# Interface edits in a minibinder against a Rothia aerolata DUF6318 protein

The starting design was a 63-residue minibinder with an N-terminal loop and two helices. It had no well-defined placement on its target, a DUF6318 domain-containing protein from Rothia aerolata.

Target sequence: MHVESTEAMEKFIYYWASSRNFAVQTGDITFVGKQVSSDYKEEADTYANWKALYASGGWAVGGEIEPRPYMDGVISHGDGYYSVPINYLMNDVAYFSEGKVTTYHLADEGKRGFELKIQFADDGNWYVIDQLVVGQ

Starting design: MKELSFKELYKIQYKASKKNAKKIIEVMNSGDYDPEAEKYIKKAYKYALKTIKEYEEEYGKEE

The two are predicted to dock like this:
Amino acid sequence: MHVESTEAMEKFIYYWASSRNFAVQTGDITFVGKQVSSDYKEEADTYANWKALYASGGWAVGGEIEPRPYMDGVISHGDGYYSVPINYLMNDVAYFSEGKVTTYHLADEGKRGFELKIQFADDGNWYVIDQLVVGQ
Amino acid sequence: MKELSFKELYKIQYKASKKNAKKIIEVMNSGDYDPEAEKYIKKAYKYALKTIKEYEEEYGKEE
Repeated sequence: MHVESTEAMEKFIYYWASSRNFAVQTGDITFVGKQVSSDYKEEADTYANWKALYASGGWAVGGEIEPRPYMDGVISHGDGYYSVPINYLMNDVAYFSEGKVTTYHLADEGKRGFELKIQFADDGNWYVIDQLVVGQ
Repeated sequence: MKELSFKELYKIQYKASKKNAKKIIEVMNSGDYDPEAEKYIKKAYKYALKTIKEYEEEYGKEE
């Protein structure tokens, strides 16, 4: 997936989702944190919150995503920048601390569409750089 | 930096799910939670069991 192709782009999206699922279930954001631009602050803050939860003795169950990218709809913006129309199957997430449920979030119905913004950078790697909710 | 394979990520998630399933049983046995949270605790248990079951169907039971 270290090439600028549609096939590599799709593989990267699934690898990012798998790394994200690993992070929410372990608190280890080492791998997912390297795949996301520091400028995508909302996503980076989510990872930092998972890391902090696990460091304090908390943990999470659920929160997994299954990406459904629509690769036929990929738009190239030039200079390695792309937009990918995408939906997710999402699990609800429960956060536990001190042996109790402290927070829980219901997943949406999986009906919202997203525009996933990604970049193939000069270092030969793909990065997630932003994501926007789009109309259904 | 060294990438993990999809299988390596999945195996670690499977082990975490086994640990979490045990923790959820402890929470349920304690009874120390808001009654409103019970359905979410049970859902969380189902998600952990689903991950365990799917992994073991693919790769067999592991420690």

All structures and binding outcomes described here were predicted by computer, and none was measured. Each trial was made on, and compared with, the template, meaning the best design up to that point. Edits always refer to binder residues. Where a template lacked a reliable pose, no contacts could be assigned to the residues being replaced.

## The N-terminal loop and the two helices

Trial 1 combined L4I in the loop, K23F in helix 1, and Y40H and Y47F in helix 2. The set was expected to hurt binding. The binder remained without a clear placement, so contacts offered no explanation.

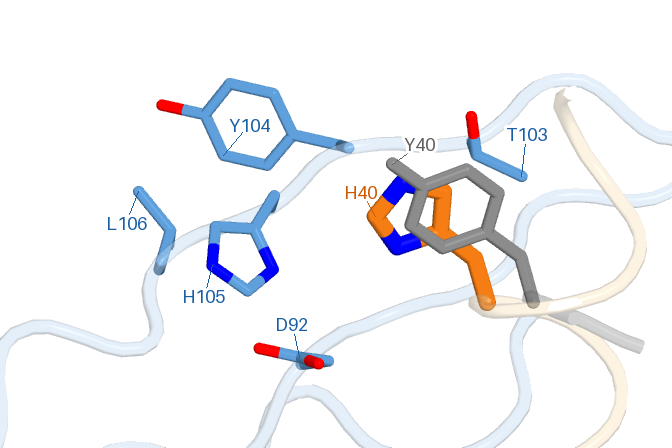
Y40H is shown near target D92, Y104 and L106, with the old side chain in gray, the new one in orange and target residues in blue. Only one of the repeated predictions is pictured each time, with dashes for its possible hydrogen bonds; the text follows the consensus of the predictions, so the two can differ.

Trial 2 made M1F and E3D in the loop, I12M in helix 1 and A48E in helix 2. Predicted binding was essentially unchanged, and the edits were dropped, although a pose did emerge. Binder F1 lay against target T30, F31 and K34, binder D3 hydrogen-bonded to target H2, and binder M12 met target F22. Binder E48 touched target V61 but sat near target E64, where repulsion between the acids may have offset any gain.

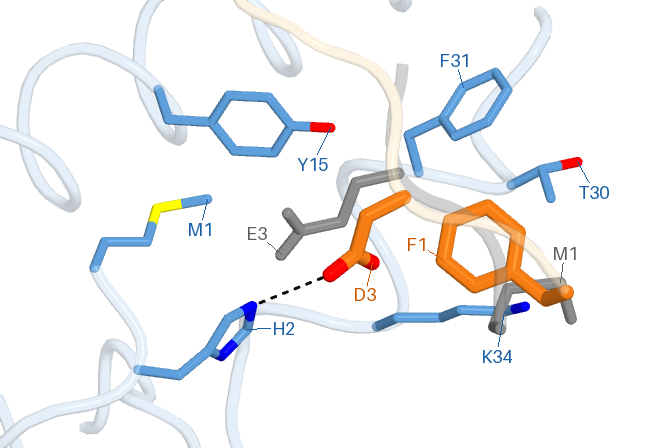
E3D and M1F are shown with target H2, T30, F31 and K34.

In trial 3, S17R replaced a small hydroxyl side chain in helix 1 with a long cationic one. It was expected to make little difference and was not kept. No dependable pose appeared.

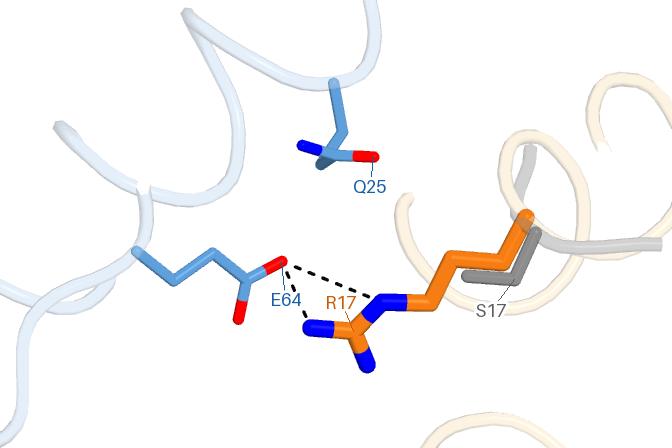
S17R is shown with target Q25 and E64.

Trial 4 brought together E3P in the loop, F6V in helix 1, and A44G and Y47F in helix 2. These were expected to hurt, and the placement stayed uncertain. Losing an aromatic ring or loosening a helix with glycine could have contributed, but neither was tested alone.

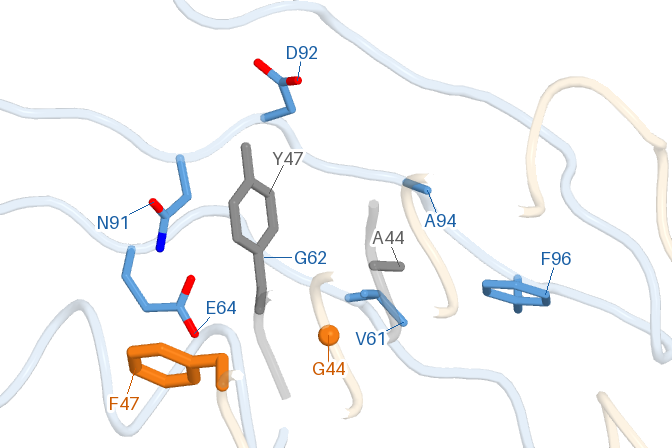
Y47F and A44G are shown with target V61, E64, N91 and F96.

Trial 5 removed a negative charge from the loop with E3Q. This was expected to hurt binding, for reasons that the unresolved pose left open.

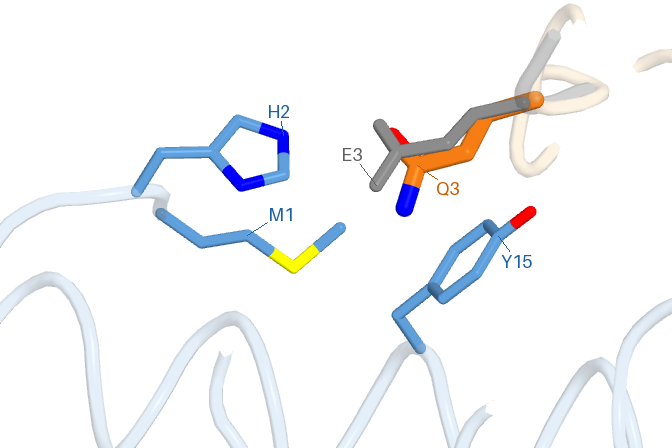
E3Q is shown with target M1, H2 and Y15.

In trial 6, the loop edits M1W and E3H accompanied L9N in helix 1 and A37S in helix 2. Their expected effect was neutral, and the template stood. Adding rings to the loop and polar groups to the helices did not settle the binder on the target.

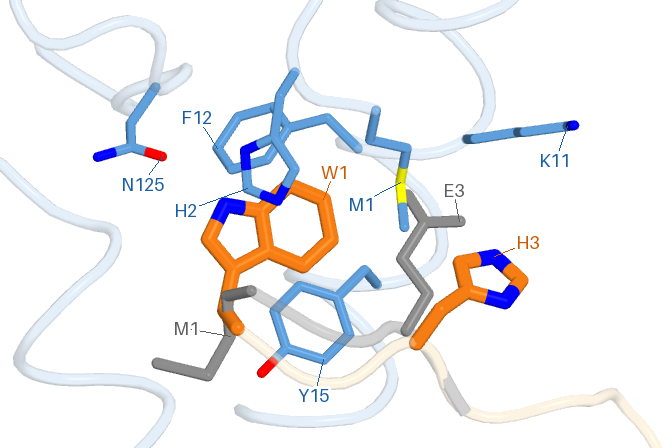
M1W and E3H are shown near target H2, K11, F12 and Y15, with the old binder superimposed on the new pose.

Trial 7 paired K2M in the loop with N20G in helix 1. The pair was expected to hurt and yielded no trustworthy contacts. Glycine may have destabilized the helix, although its effect was not separated from that of K2M.

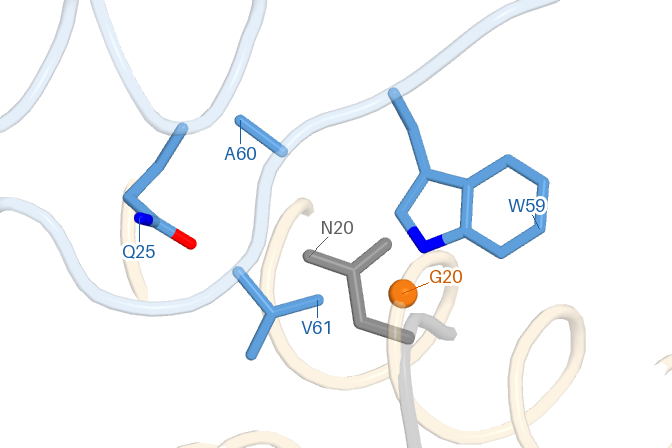
N20G is shown with target Q25, W59 and V61.

Trial 8 introduced L4P in the loop and E36L in helix 2. Little change in binding was expected, so neither was carried forward. The variant nevertheless adopted a defined pose, in which binder P4 rested on target F31 and formed a backbone hydrogen bond to target Y15. Binder L36 found no lasting partner.

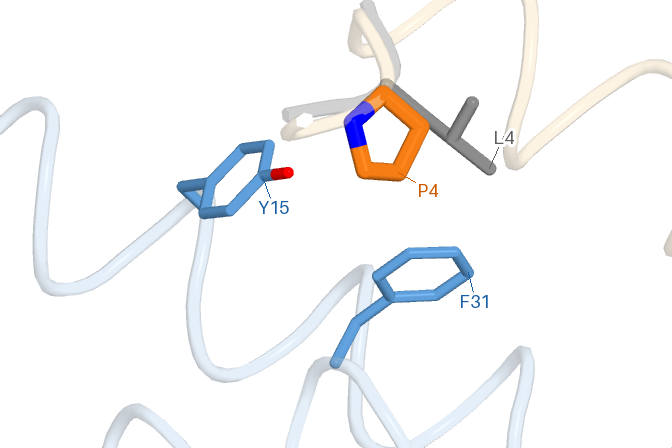
L4P is shown with target Y15 and F31.

Trial 9 placed two asparagines in helix 2, through Y47N and T51N. They were expected neither to help nor to hurt, and the template was retained. Binder N47 hydrogen-bonded to target E64, which binder N51 only grazed. Such a bond may have done little more than replace bonds to water.

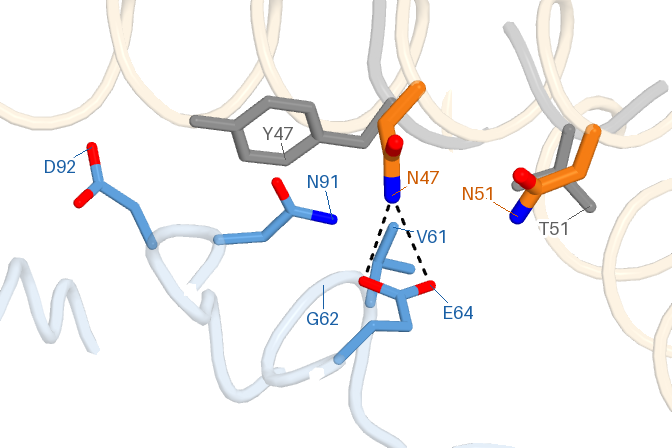
Y47N and T51N are shown with target V61, E64 and N91.

In trial 10, K23I exchanged a flexible, charged residue of helix 1 for a branched hydrophobic one. The edit was expected to hurt. With no reliable pose, the loss could not be traced to any contact.

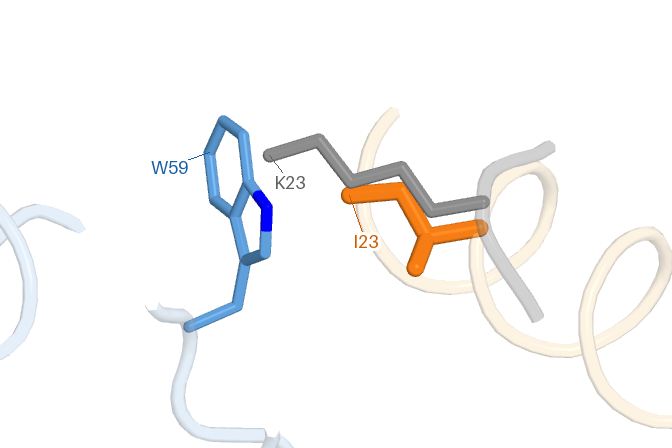
K23I is shown with target W59.

Trial 11 combined I24M in helix 1 with the charge reversal K43D in helix 2. Together they were expected to hurt, and the binder's position remained undefined. Aspartate's poor fit in helices was one possible cause.

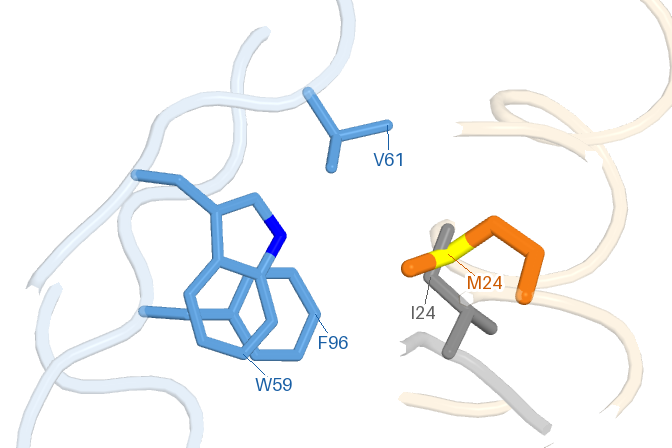
I24M is shown with target W59, V61 and F96.

Trial 12 made two hydrophobic substitutions in helix 1, L9M and A16V. They were expected to help greatly, and this variant became the template. The binder now had a defined pose, with its M9 nestled among Y15, S18, S19 and F22 on a target helix. Binder V16 only brushed target Q25 and T26. The contacts suggested that flexible, unbranched methionine fitted this site better than leucine, although the trial did not separate the two edits.

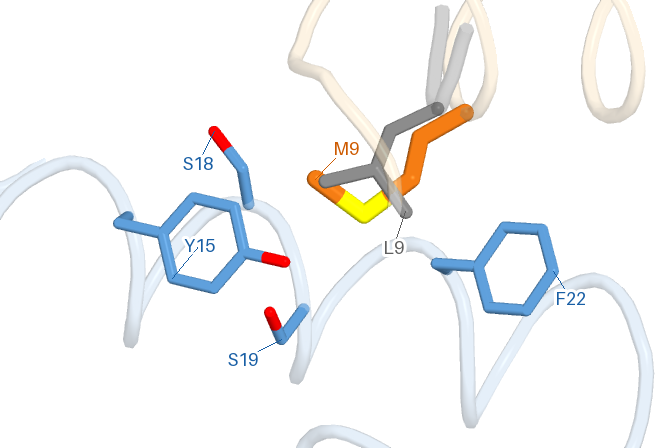
L9M is shown with target Y15, S18, S19 and F22.

## The target strands around W59, V61 and F96

Trial 13 made L4M, I24Y, V27I and A48L. In the template, the binder's loop residue L4 touched target F22 and F31, and its backbone hydrogen-bonded to target Y15. From helix 1, binder I24 lay on target W59 and binder V27 on target F96 and G99, while binder A48 in helix 2 scarcely reached target V61. The combination was expected to hurt severely. The defined pose was lost, perhaps because larger side chains crowded the target strands, but no single edit could be blamed.

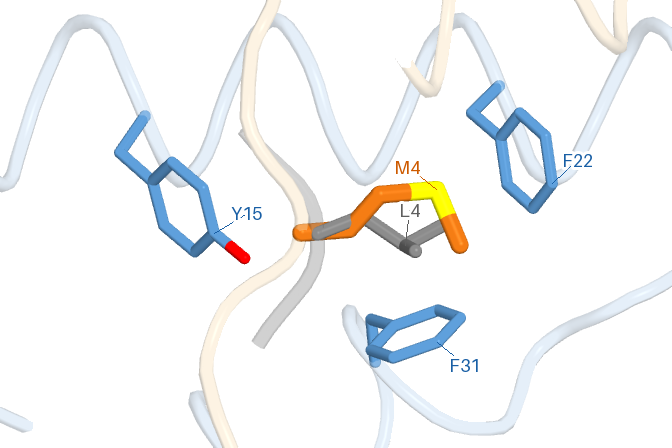
L4M is shown with target Y15, F22 and F31.

Trial 14 paired V27L with Y47H. Binder V27 had contacted target F96 and G99, while binder Y47 had covered target V61, G62, E64 and N91, hydrogen-bonding to E64 and N91. The pair was expected to help, and both edits entered the template. Binder L27 stayed on target F96, which binder I24 now also reached. Binder H47 lay against target V61, G62 and N91 and kept the hydrogen bond to E64, though not that to N91. The smaller polar ring, the leucine or both may have let the helices sit more snugly on the strands.

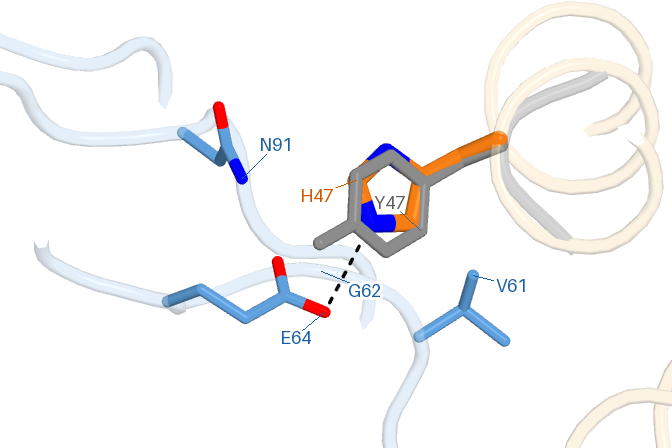
Y47H is shown with target V61, G62, E64 and N91.

## The target helices around Y15, F22 and F31

Trial 15 comprised K2Q, L4V, M9L and Y40L. Binder K2 had skimmed target F31 and K34, and binder L4 had engaged target Y15, F22 and F31. Binder M9 had filled the site formed by target Y15, S18, S19 and F22, and binder Y40 had leaned on target Y104. These edits were expected to hurt greatly, and the binder could no longer be placed reliably. The result was consistent with a preference for methionine over leucine at position 9, although the other edits could have contributed.

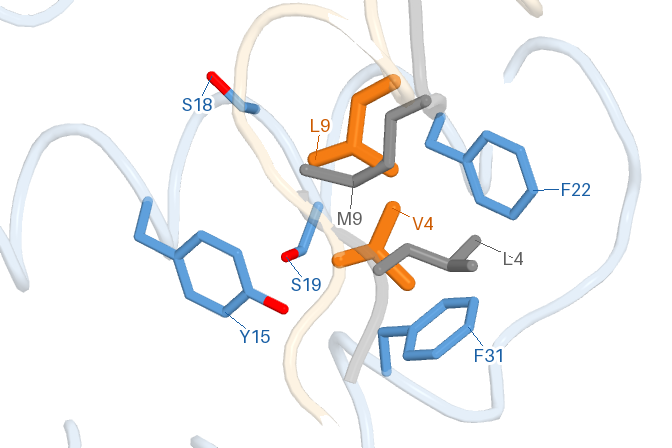
M9L and L4V are shown with target Y15, S18, F22 and F31.

Trial 16 tested M9E alone, replacing the methionine that lay among target Y15, S18, S19 and F22. This single edit was expected to hurt severely. Binder E9 hydrogen-bonded to target S18 and still touched F22, but lost target Y15 and S19. Elsewhere, binder Q13 left target F22 and binder E3 met target Y15. The new hydrogen bond probably could not repay the lost packing and the cost of stripping water from a carboxylate between aromatic rings.

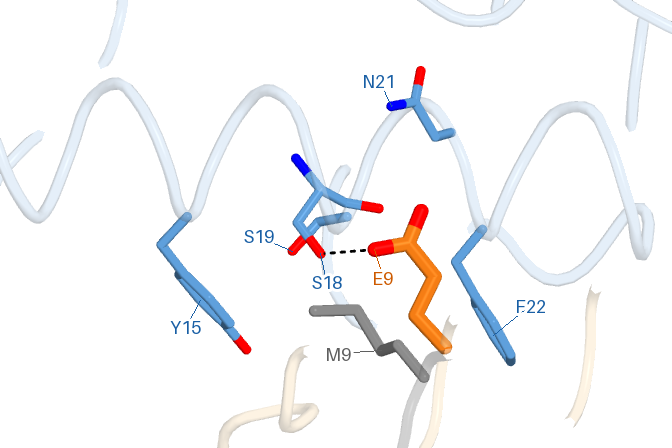
M9E is shown with target Y15, S18, S19 and F22.

Trial 17 made E3L, M9K, Y40T and K43M. Binder E3 had hydrogen-bonded to target H2, binder M9 had occupied its site between target Y15 and F22, and binder Y40 and K43 had both touched target Y104. The set was expected to hurt. Binder K9 lay along target S18, S19 and F22 and hydrogen-bonded to Y15 and S18. Binder L3 met target F31, and binder T40 and M43 retained target Y104, with T40 also reaching target V101. Binder I24 lost target F96. Lysine's long chain may have partly mimicked methionine while still bringing an unfavorable charge, though its role was not isolated.

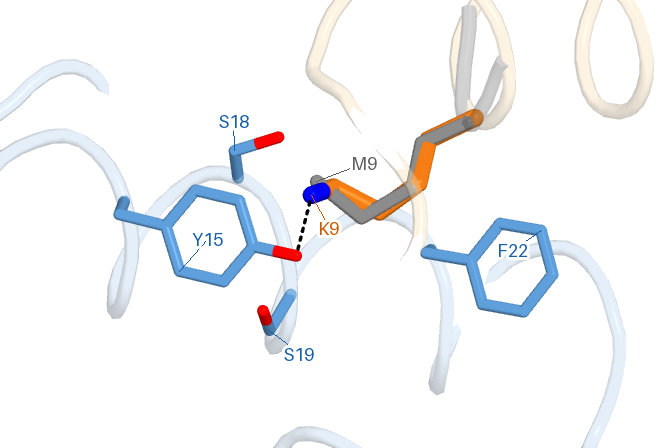
M9K is shown with target Y15, S18, S19 and F22.

In trial 18, L4P alone replaced the leucine that touched target F22 and F31 and bonded through its backbone to target Y15. The edit was expected to help and was carried forward. Binder P4 gave up target F22 but kept the F31 contact and the Y15 hydrogen bond, and binder M1 now also settled on target F31. Proline probably stiffened the loop in a suitable shape. The same edit had been neutral alongside E36L in trial 8, so its benefit may have depended on the rest of the interface being in place.

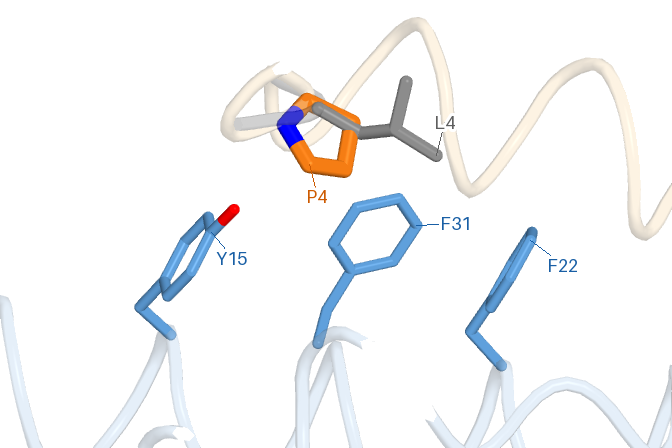
L4P is shown with target Y15, F22 and F31.

## The target surface around G99 and Y104

Trial 19 combined K15F and K23R in helix 1, Y33Q in the loop between the helices, and Y40Q in helix 2. Binder K15 and Y33 had made no persistent target contact, whereas binder K23 had rested on target W59 and binder Y40 on target Y104. Together the edits were expected to help, and all were kept.

Binder R23 and Q40 preserved the contacts of their predecessors, binder Q33 gained a hydrogen bond to the backbone of target G99, and binder F15 had no stable partner. Binder Q13 picked up target Q25, and binder K43 re-engaged target Y104. In exchange, binder E3 lost its hydrogen bond to target H2, binder I24 its contact with target F96, and binder D32 its salt bridge to target K100. The bond to G99 may have secured the connecting loop, and arginine's flat end group generally suits tryptophan, but the gain could be credited only to the set.

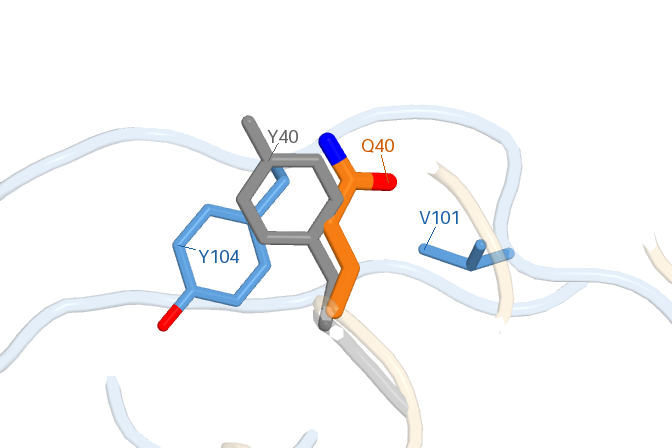
Y40Q is shown with target V101 and Y104.

## The interface as a whole

The best design came from trial 19 and carried L4P, L9M, K15F, A16V, K23R, V27L, Y33Q, Y40Q and Y47H. Its interface was modelled with confidence, and it was predicted to bind far better than the starting design.

Final design: MKEPSFKEMYKIQYFVSKKNAKRIIELMNSGDQDPEAEKQIKKAYKHALKTIKEYEEEYGKEE

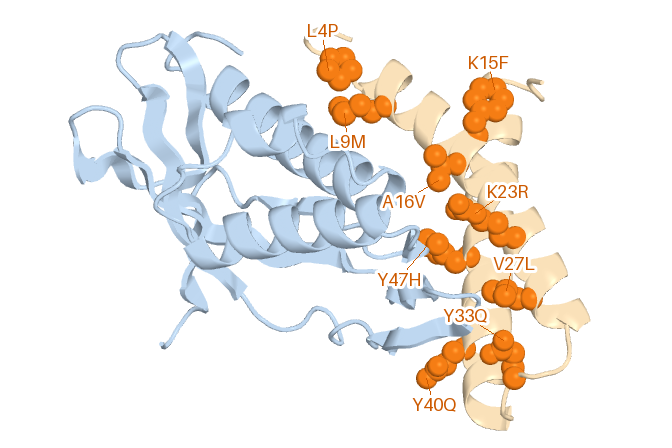
The final complex is shown with the target in pale blue, the binder in pale orange and the side chains that differ from the start as orange spheres.

The predictions favored a binder that spanned two aromatic-rich surfaces of the target. On the helical surface, the clearest preference was for a flexible, uncharged methionine at binder position 9, between target Y15 and F22. Binder F6 and I12 flanked it with further hydrophobic packing, and binder Q13 lay against target F22 and Q25. With those in place, proline was favored at binder position 4, against target F31 and with its backbone bonded to target Y15.

On the strands, the favored design placed aliphatic binder I24, L27 and I41 against target W59, F96 and V101, respectively, and the small binder A44 against target V61 and F96. Binder N20 and R23 also covered target W59, and binder Q40 touched target Y104. Polar links joined binder H47 to target E64, binder Q33 to the backbone of target G99 and, through a salt bridge, binder K43 to target D92. These preferences were less certain, since they rested mostly on grouped edits or on the modelled structure alone.

The predictions argued most directly against glutamate at binder position 9 and, in the starting design, against glutamine at 3 and isoleucine at 23. Grouped edits also cautioned against leucine or lysine at 9, glycine within the helices, and simultaneous enlargement of positions 24, 27 and 48. Overall, they favored well-fitted nonpolar side chains on the target's aromatic surfaces, with hydrogen bonds added around that packing.